Designing a minibinder for a Brachypodium distachyon SKP1-like protein

The target, a SKP1-like protein: MALLRWRRTRMVTLISKGGRNFKMPEAVALVSSRSCREALDYIEYRGNNTMMIKLLDIDPKPVSMLVNFCNHMAAAATSAASDDAAQRMREWEERFLGDDVDQALLYDLLSAAISIQADGLIDLVCKRVAHMIKGKTPQEIRTILGIQDDLTPDQRDEIRTDNSWIDI

The starting minibinder: MKKTLFQYLKEDPEVKEAFREGFSDEEVKEILSNFKKEELQEIIEILGDFLDPEVLKEFVKSYR

This is the structural model for those sequences.
Amino acid sequence: MALLRWRRTRMVTLISKGGRNFKMPEAVALVSSRSCREALDYIEYRGNNTMMIKLLDIDPKPVSMLVNFCNHMAAAATSAASDDAAQRMREWEERFLGDDVDQALLYDLLSAAISIQADGLIDLVCKRVAHMIKGKTPQEIRTILGIQDDLTPDQRDEIRTDNSWIDI
Amino acid sequence: MKKTLFQYLKEDPEVKEAFREGFSDEEVKEILSNFKKEELQEIIEILGDFLDPEVLKEFVKSYR
Repeated sequence: MALLRWRRTRMVTLISKGGRNFKMPEAVALVSSRSCREALDYIEYRGNNTMMIKLLDIDPKPVSMLVNFCNHMAAAATSAASDDAAQRMREWEERFLGDDVDQALLYDLLSAAISIQADGLIDLVCKRVAHMIKGKTPQEIRTILGIQDDLTPDQRDEIRTDNSWIDI
Repeated sequence: MKKTLFQYLKEDPEVKEAFREGFSDEEVKEILSNFKKEELQEIIEILGDFLDPEVLKEFVKSYR
């Protein structure tokens, strides 16, 4: 009956910088996000609470990309039975970031993925950065990794202590 | 404020493992070989764990 179409899919809401909302179905979150899986089990036990995830330091674009990746991963998981499915997923993942992705965007996307433990996207971004640093000079690698201007004195002291066994 | 990739690699084992999977052992050695001795300390915090400790010790000893 057309009158029964009012049944809602429960949604997870992600809130980006400036308060812009992005939503994905709970079914997508259960597949793509370890943090959401754990939290949704708790919420489902308690009843009708809606999950909201605040990513207030992250611009809308990387949050939108995170949701797009999660939707695609969930769709691929439900249809993965053909010999070609894994190859098509890898090809889609390579195109997802593009050839000349901005480094700042990669960091924001990584931050978003870590915040919800989207392990597939974490892997994708980390492999892209690993590819970027191959063949680079030490100075370029320091820039890509953000080594020079982000350490506190305490963090530098910890690095020295952790590596004191190295006779340099 | 925003963490750098360096901070994530230090602090999050899953991020470090994902990053590790992007390299062969030979690629790690090649990268490290391009750093000067006085530059190694910080980069070893990230890449040093990617090699067998015995291999890393031999590599470091080969510097003067």

The site is a largely helical surface of the target, where Y107, L110, I114, C126, V129, A130, I133 and L145 offer hydrophobic patches, and R34, D108, D123, K134 and R142 supply charges. The binder is a helical protein of 64 residues, so any higher number below belongs to the target. All structures here are computed, and every gain or loss in binding is a model's estimate, not a measurement. Each step swaps one or more binder residues in the running best, initially the starting design.

Step 1. F6, in the binder's first helix, lies against target L145, I147 and L151, with a backbone hydrogen bond to L145. What happens when F6Y adds a hydroxyl to its ring? Prediction: The design ranks higher and becomes the running best. Y6 keeps the backbone bond and the contacts with L145 and I147 but leaves L151, while binder Y63 meets I168. The hydroxyl has no clear partner, so the source of the gain is uncertain.

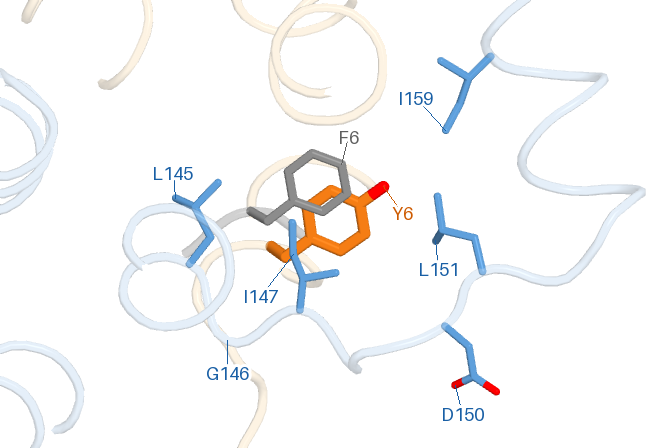
F6Y among target L145, I147 and L151, with the old side chain in gray, the new one in orange and target residues in blue. Throughout, dashed lines are the polar contacts of just the one model drawn; the description keeps to bonds found in a majority of the models.

Step 2. L5 sits against target Y107, V129 and L145, Y8 hydrogen-bonds to S111 and touches I114, and K37 bonds to the backbone of I168. How do L5E, Y8H and K37A fare together? Prediction: Binding is predicted to be far weaker, and the swaps are dropped. The model cannot place this binder reliably, so there are no new contacts to read. Burying a charge among position 5's hydrophobic neighbors is a plausible cause, though any of the three may contribute.

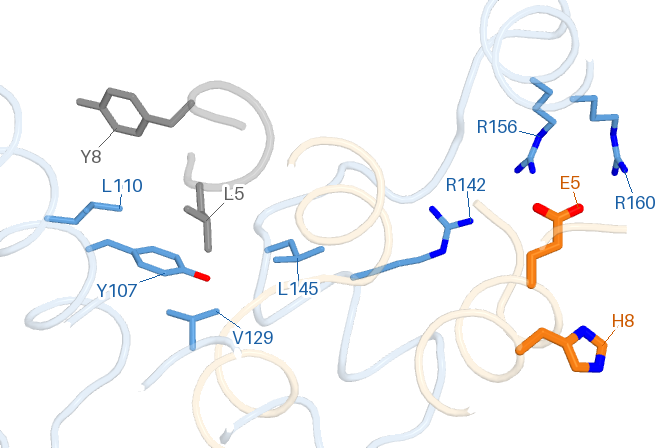
L5E and Y8H, laid onto the earlier design's pose, near target Y107, V129 and L145.

Step 3. Y8 still has its hydrogen bond to target S111 and its contact with I114. What does a flexible, nonpolar side chain do here, in Y8M? Prediction: This swap is predicted to strengthen binding and is carried forward. M8 settles against Y107, L110 and S111. Binder K2 and K3 also engage Y107, although K2 loses its salt bridge to D108. Fitting this patch closely seems to be worth more than the tyrosine's hydrogen bond.

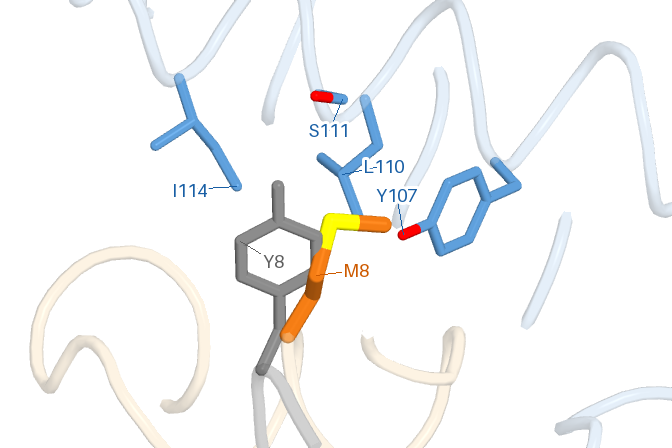
Y8M beside target Y107, L110, S111 and I114.

Step 4. K3 makes a backbone hydrogen bond with target Y107. In helix 2, V15 touches I114 and I122, and F19 covers C126, V129, A130 and I133. What comes of K3S, V15M and F19M? Prediction: The ranking hardly moves, and the running best stays. S3 only grazes Y107, M15 reaches L110, I114 and C126, and M19 keeps the phenylalanine's partners except I133. The methionines preserve a hydrophobic face, and gains and losses may cancel.

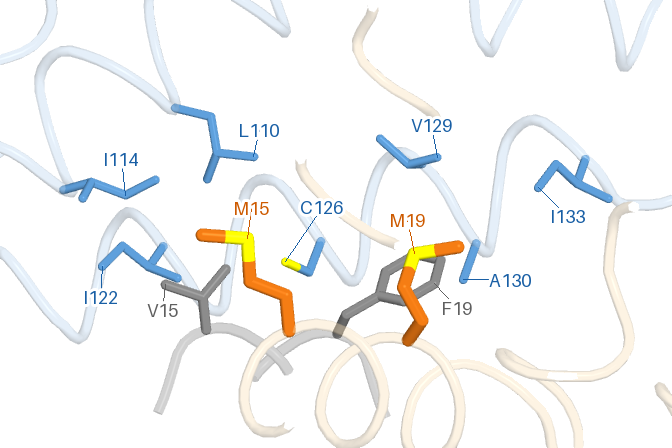
F19M and V15M near target L110, I114, C126, V129 and I133.

Step 5. L40, in helix 4, rests on I168, the target's last residue. How does the larger ring of L40Y suit that spot? Prediction: It ranks lower and is set aside. Y40 still touches I168, but binder D49 now lies near target D162. Repulsion between those acids could contribute, though the contact at position 40 itself explains little.

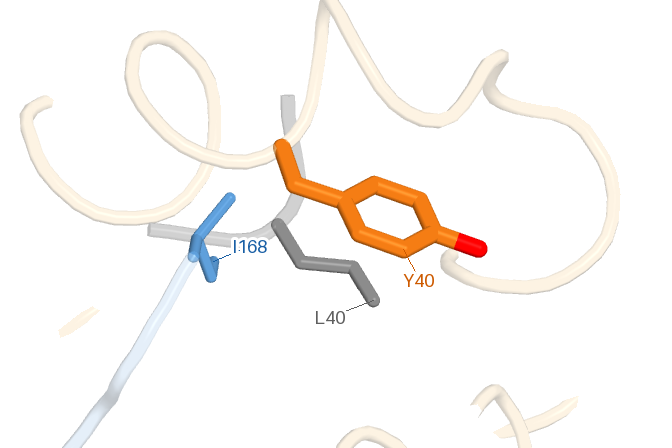
L40Y next to target I168.

Step 6. Y6 leans on target L145 and I147 and holds the backbone bond to L145. Is leucine an equivalent, in Y6L? Prediction: The variant is predicted to bind far worse, so Y6 stays. L6 retains the backbone bond and I147 but no longer nestles against L145, and binder K2 and K3 let go of Y107. Since phenylalanine and tyrosine both cover L145, a broad aromatic ring is probably what this position needs.

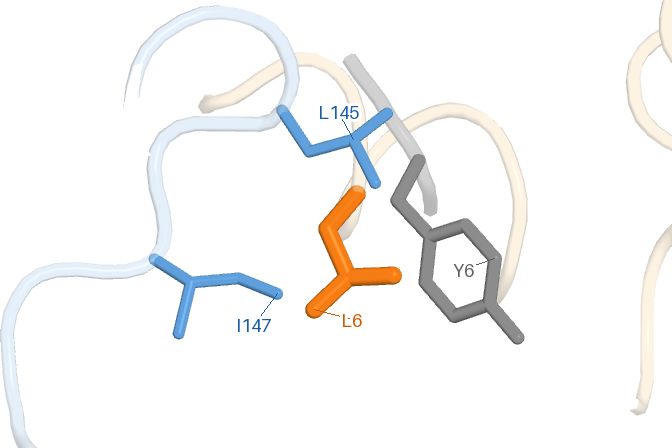
Y6L with target L145 and I147.

Step 7. K2, in the loop that begins the binder, lies against target Y107. What does K2R change? Prediction: Predicted binding is about the same, and K2 is retained. R2 keeps that contact and adds a hydrogen bond to Y107 and a salt bridge to D108. Polar bonds on a likely exposed loop compete with water, which may be why they bring no net gain.

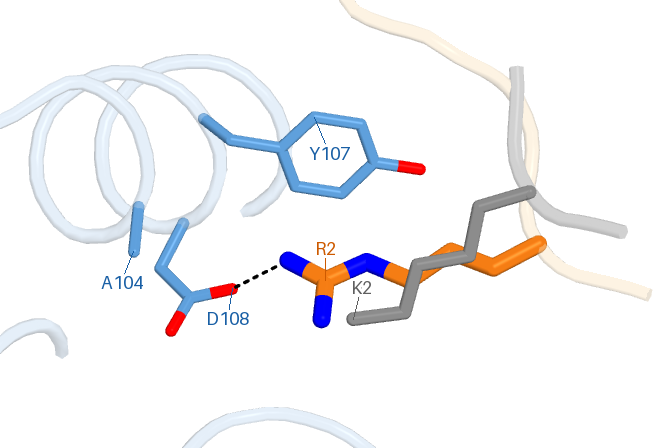
K2R near target A104, Y107 and D108.

Step 8. E39, in helix 4, touches target P138. Proline is largely nonpolar, so how does E39L do? Prediction: It ranks far worse and is discarded. L39 touches the same proline, and binder I46 joins it there. These contacts do not account for the drop. The glutamate may matter for helix 4's position or for the local balance of charge.

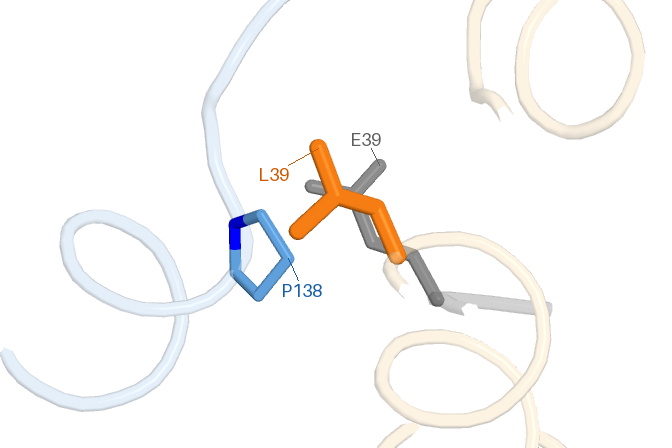
E39L beside target P138.

Step 9. M8 contacts target Y107, L110 and S111, V15 contacts I114 and I122, and Y63, in helix 5, contacts I168. What follows from M8Y, V15L and Y63F? Prediction: Predicted binding is much weaker, and none is kept. Y8 touches only Y107, L15 trades I122 for L110, and F63 has no lasting partner. Binder K2 and K3 also leave Y107. Undoing the swap from step 3 probably costs something, but the other two may share the blame.

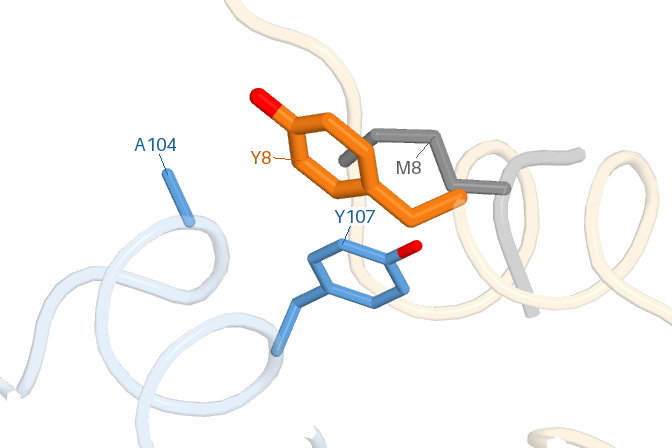
M8Y near target A104 and Y107, with the old binder laid onto the new pose.

Step 10. L5 touches target V129 and L145, with a backbone bond to L145. N34, in helix 3, has no regular partner, and I43, in helix 4, touches P138. What about L5M, N34S and I43M? Prediction: The trio ranks better and becomes the running best. M5 keeps the leucine's contacts and extends to Y107 and L110, M43 adds I141, and S34 stays clear of the target. The methionines' longer reach plausibly fills out both hydrophobic patches, but no single swap can be credited.

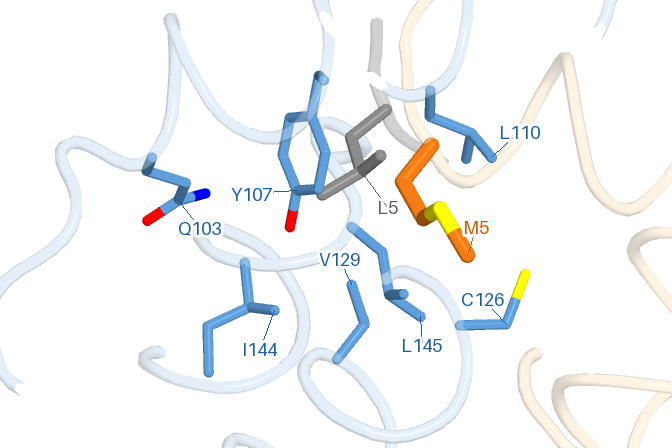
L5M among target Y107, L110, V129 and L145.

Step 11. L9, in helix 1, just brushes target L145. A18, in helix 2, sits against D123 and C126, and E45, in helix 4, has no steady partner. Where do L9I, A18S and E45D take the design? Prediction: It ranks about level, so the running best holds. S18 adds a hydrogen bond to D123, while I9 and D45 only skim L110 and I159. Binder M5 shifts from L110 to L106. The changes seem either too peripheral to matter or evenly balanced.

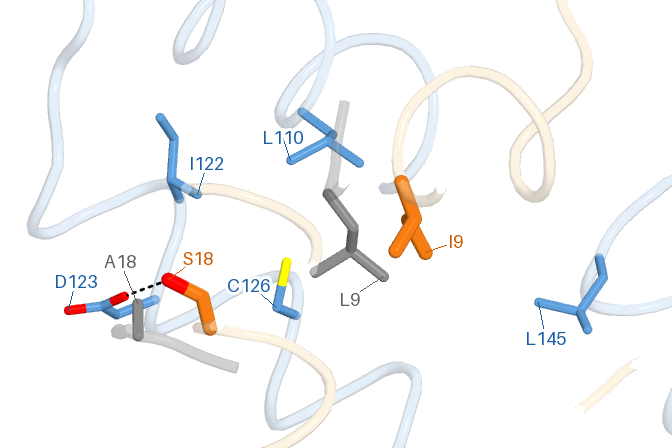
A18S and L9I near target L110, D123, C126 and L145.

Step 12. L9 has only that glancing contact with target L145. What does methionine do there, in L9M? Prediction: The swap is predicted to weaken binding and is left behind. M9 is just as marginal against L145, and binder M5 picks up C126, so the interface offers no clear explanation. Position 9 may mainly support the binder's own core, where branched leucine or isoleucine could fit better.

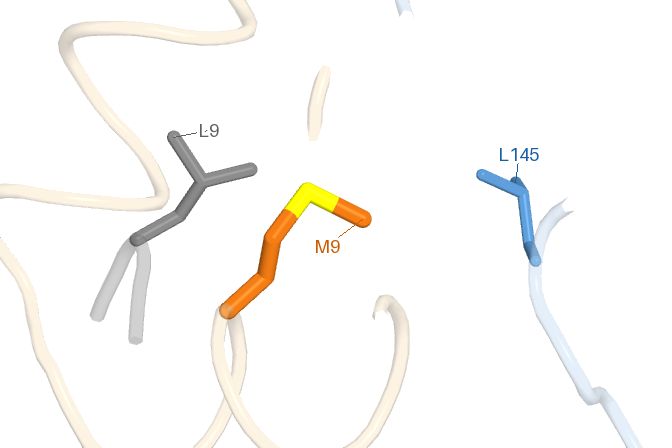
L9M near target L145.

Step 13. A18 faces target D123 and C126. What does A18S do by itself? Prediction: There is no appreciable change in rank, and alanine stays. S18 hydrogen-bonds to D123 and still touches C126, while binder M8 loses Y107. The new bond may only repay the cost of taking a hydroxyl out of water.

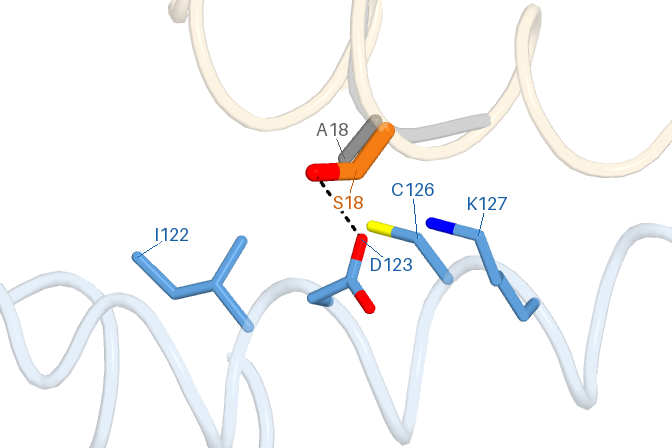
A18S beside target D123 and C126.

Step 14. E45 makes no consistent contact with the target. What if E45D alone shortens it? Prediction: The variant is predicted to bind about as well and is not adopted. D45 forms a salt bridge with R160 and a backbone hydrogen bond with N163, and binder K10 pairs with D162. D45 lacks these bonds in step 11, which suggests that they are too changeable to count for much.

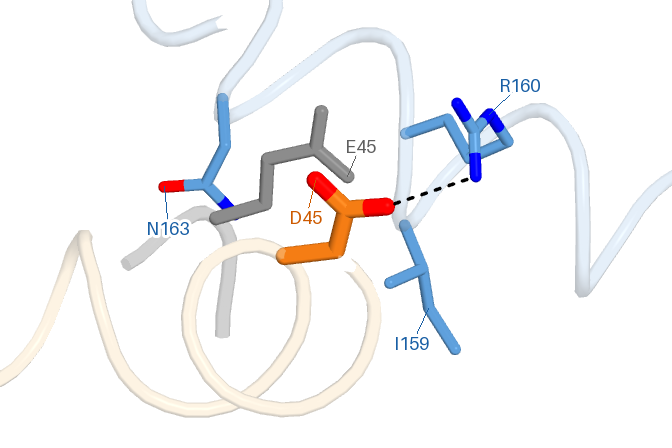
E45D near target I159, R160 and N163.

Step 15. E42, in helix 4, forms a salt bridge with target R142, while A18 touches D123 and C126 and E45 is unengaged. How do A18S, E42L and E45D combine? Prediction: The set ranks lower, leaving the running best in place. L42 gives up the salt bridge and meets I147 and I159, S18 touches only C126, and D45 lands near the like-charged D162. Because the other two swaps are neutral singly and in step 11, E42L and its lost charge pair are the likeliest cause.

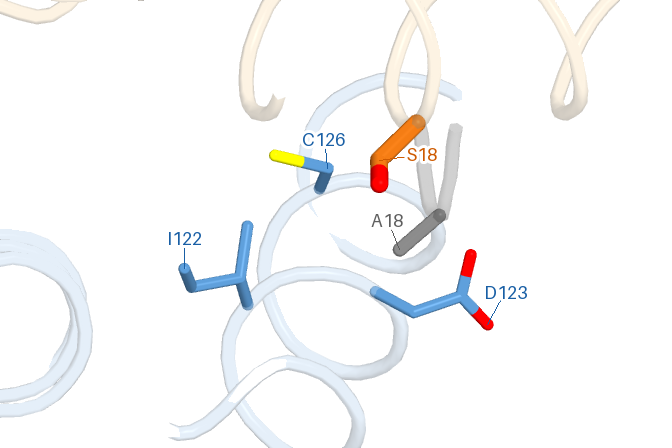
A18S with target I122, D123 and C126.

Step 16. E14, in helix 2, forms a salt bridge with the target's R34 but also sits near its acidic D119. What happens when E14N removes the charge? Prediction: Predicted binding is essentially unchanged, so E14 remains. N14 only brushes R34, and the repulsion from D119 is gone. Losing an attraction and a repulsion together probably evens out.

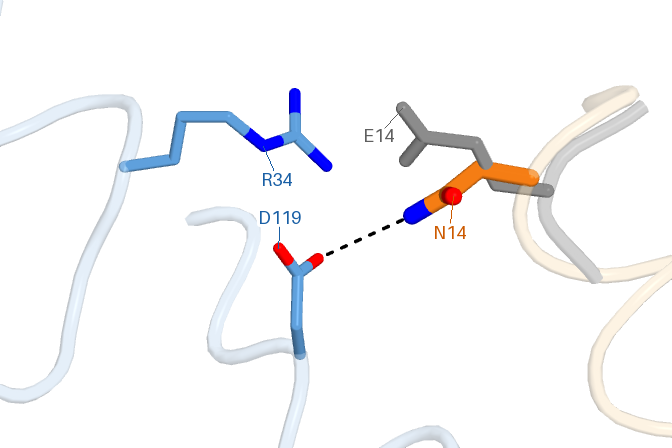
E14N near target R34 and D119, with the old binder laid onto the new pose.

Step 17. A18 touches target D123 and C126. G22, also in helix 2, makes a backbone bond with K134, and F23, in the next loop, lies on A130, I133 and K134. What is the effect of A18L, G22S and F23Y? Prediction: The result is a near tie, and the swaps are not kept. L18 meets I122 and D123, and S22 meets K127. Y23 touches A130 and bonds to its backbone but leaves I133 and K134. This stretch seems able to exchange one set of contacts for another.

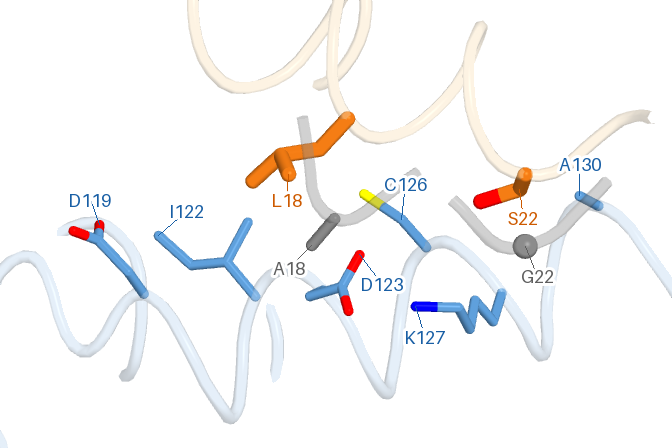
A18L and G22S near target I122, D123, K127 and A130.

Step 18. M5 spans target Y107, L110, V129 and L145, F23 covers A130, I133 and K134, and E42 pairs with R142. How do M5L, F23V and E42I fare? Prediction: Together they rank far lower and are dropped. L5 loses Y107 and L110, V23 reaches only A130, and I42 merely grazes R142 and R160. Thinner hydrophobic cover and the missing salt bridge could both contribute, and their effects cannot be separated.

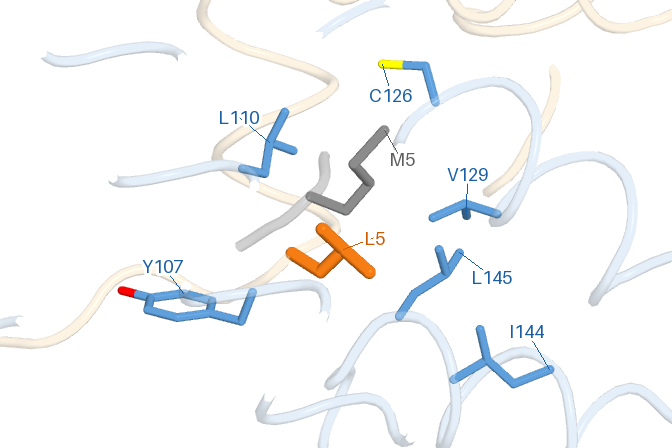
M5L among target Y107, L110, V129 and L145.

Step 19. L47, in helix 4, lightly touches target I141 and L145. What does a bulkier side chain do, in L47F? Prediction: The design is predicted to bind worse, so leucine stays. F47 makes no stable contact with the target, while binder Y6 loses L145 and E39 loses P138. The ring may shift the binder's helices instead of filling space at the interface.

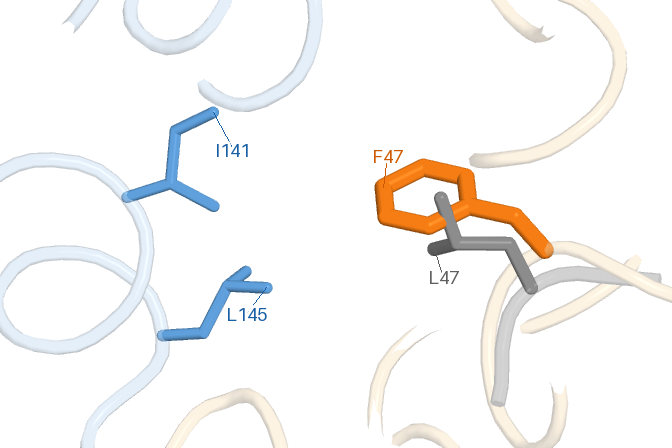
L47F near target I141 and L145.

The best design overall comes from step 10. It carries L5M, F6Y, Y8M, N34S and I43M, ranks far higher than the start, and has a confidently predicted interface.

Its sequence: MKKTMYQMLKEDPEVKEAFREGFSDEEVKEILSSFKKEELQEMIEILGDFLDPEVLKEFVKSYR

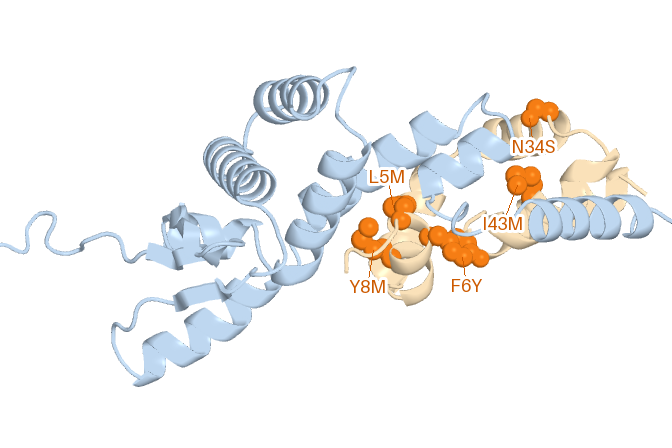
The final complex, with the target in pale blue, the binder in pale orange and side chains that differ from the start as orange spheres.

What, then, does this target want? The predictions favor a close hydrophobic fit from the binder's first helix: an aromatic ring at position 6, preferably tyrosine, against target L145 and I147, and a flexible methionine at 8 against Y107, L110 and I114. The best design also has methionine at 5, reaching from Y107 to L145, and at 43, against P138 and I141, though these arrive together. Nonpolar residues at binder positions 15, 19 and 23 continue the interface over target I114, V129, A130 and I133, with some latitude in their identity.

In helix 4, the predictions favor keeping glutamate at 39, beside target P138, and probably at 42, paired with R142. They give no reward for extra polar bonds at binder positions 2, 18 or 45. They argue against leucine at 6 or 39, methionine at 9, larger rings at 40 or 47 and, less certainly, a charge at 5.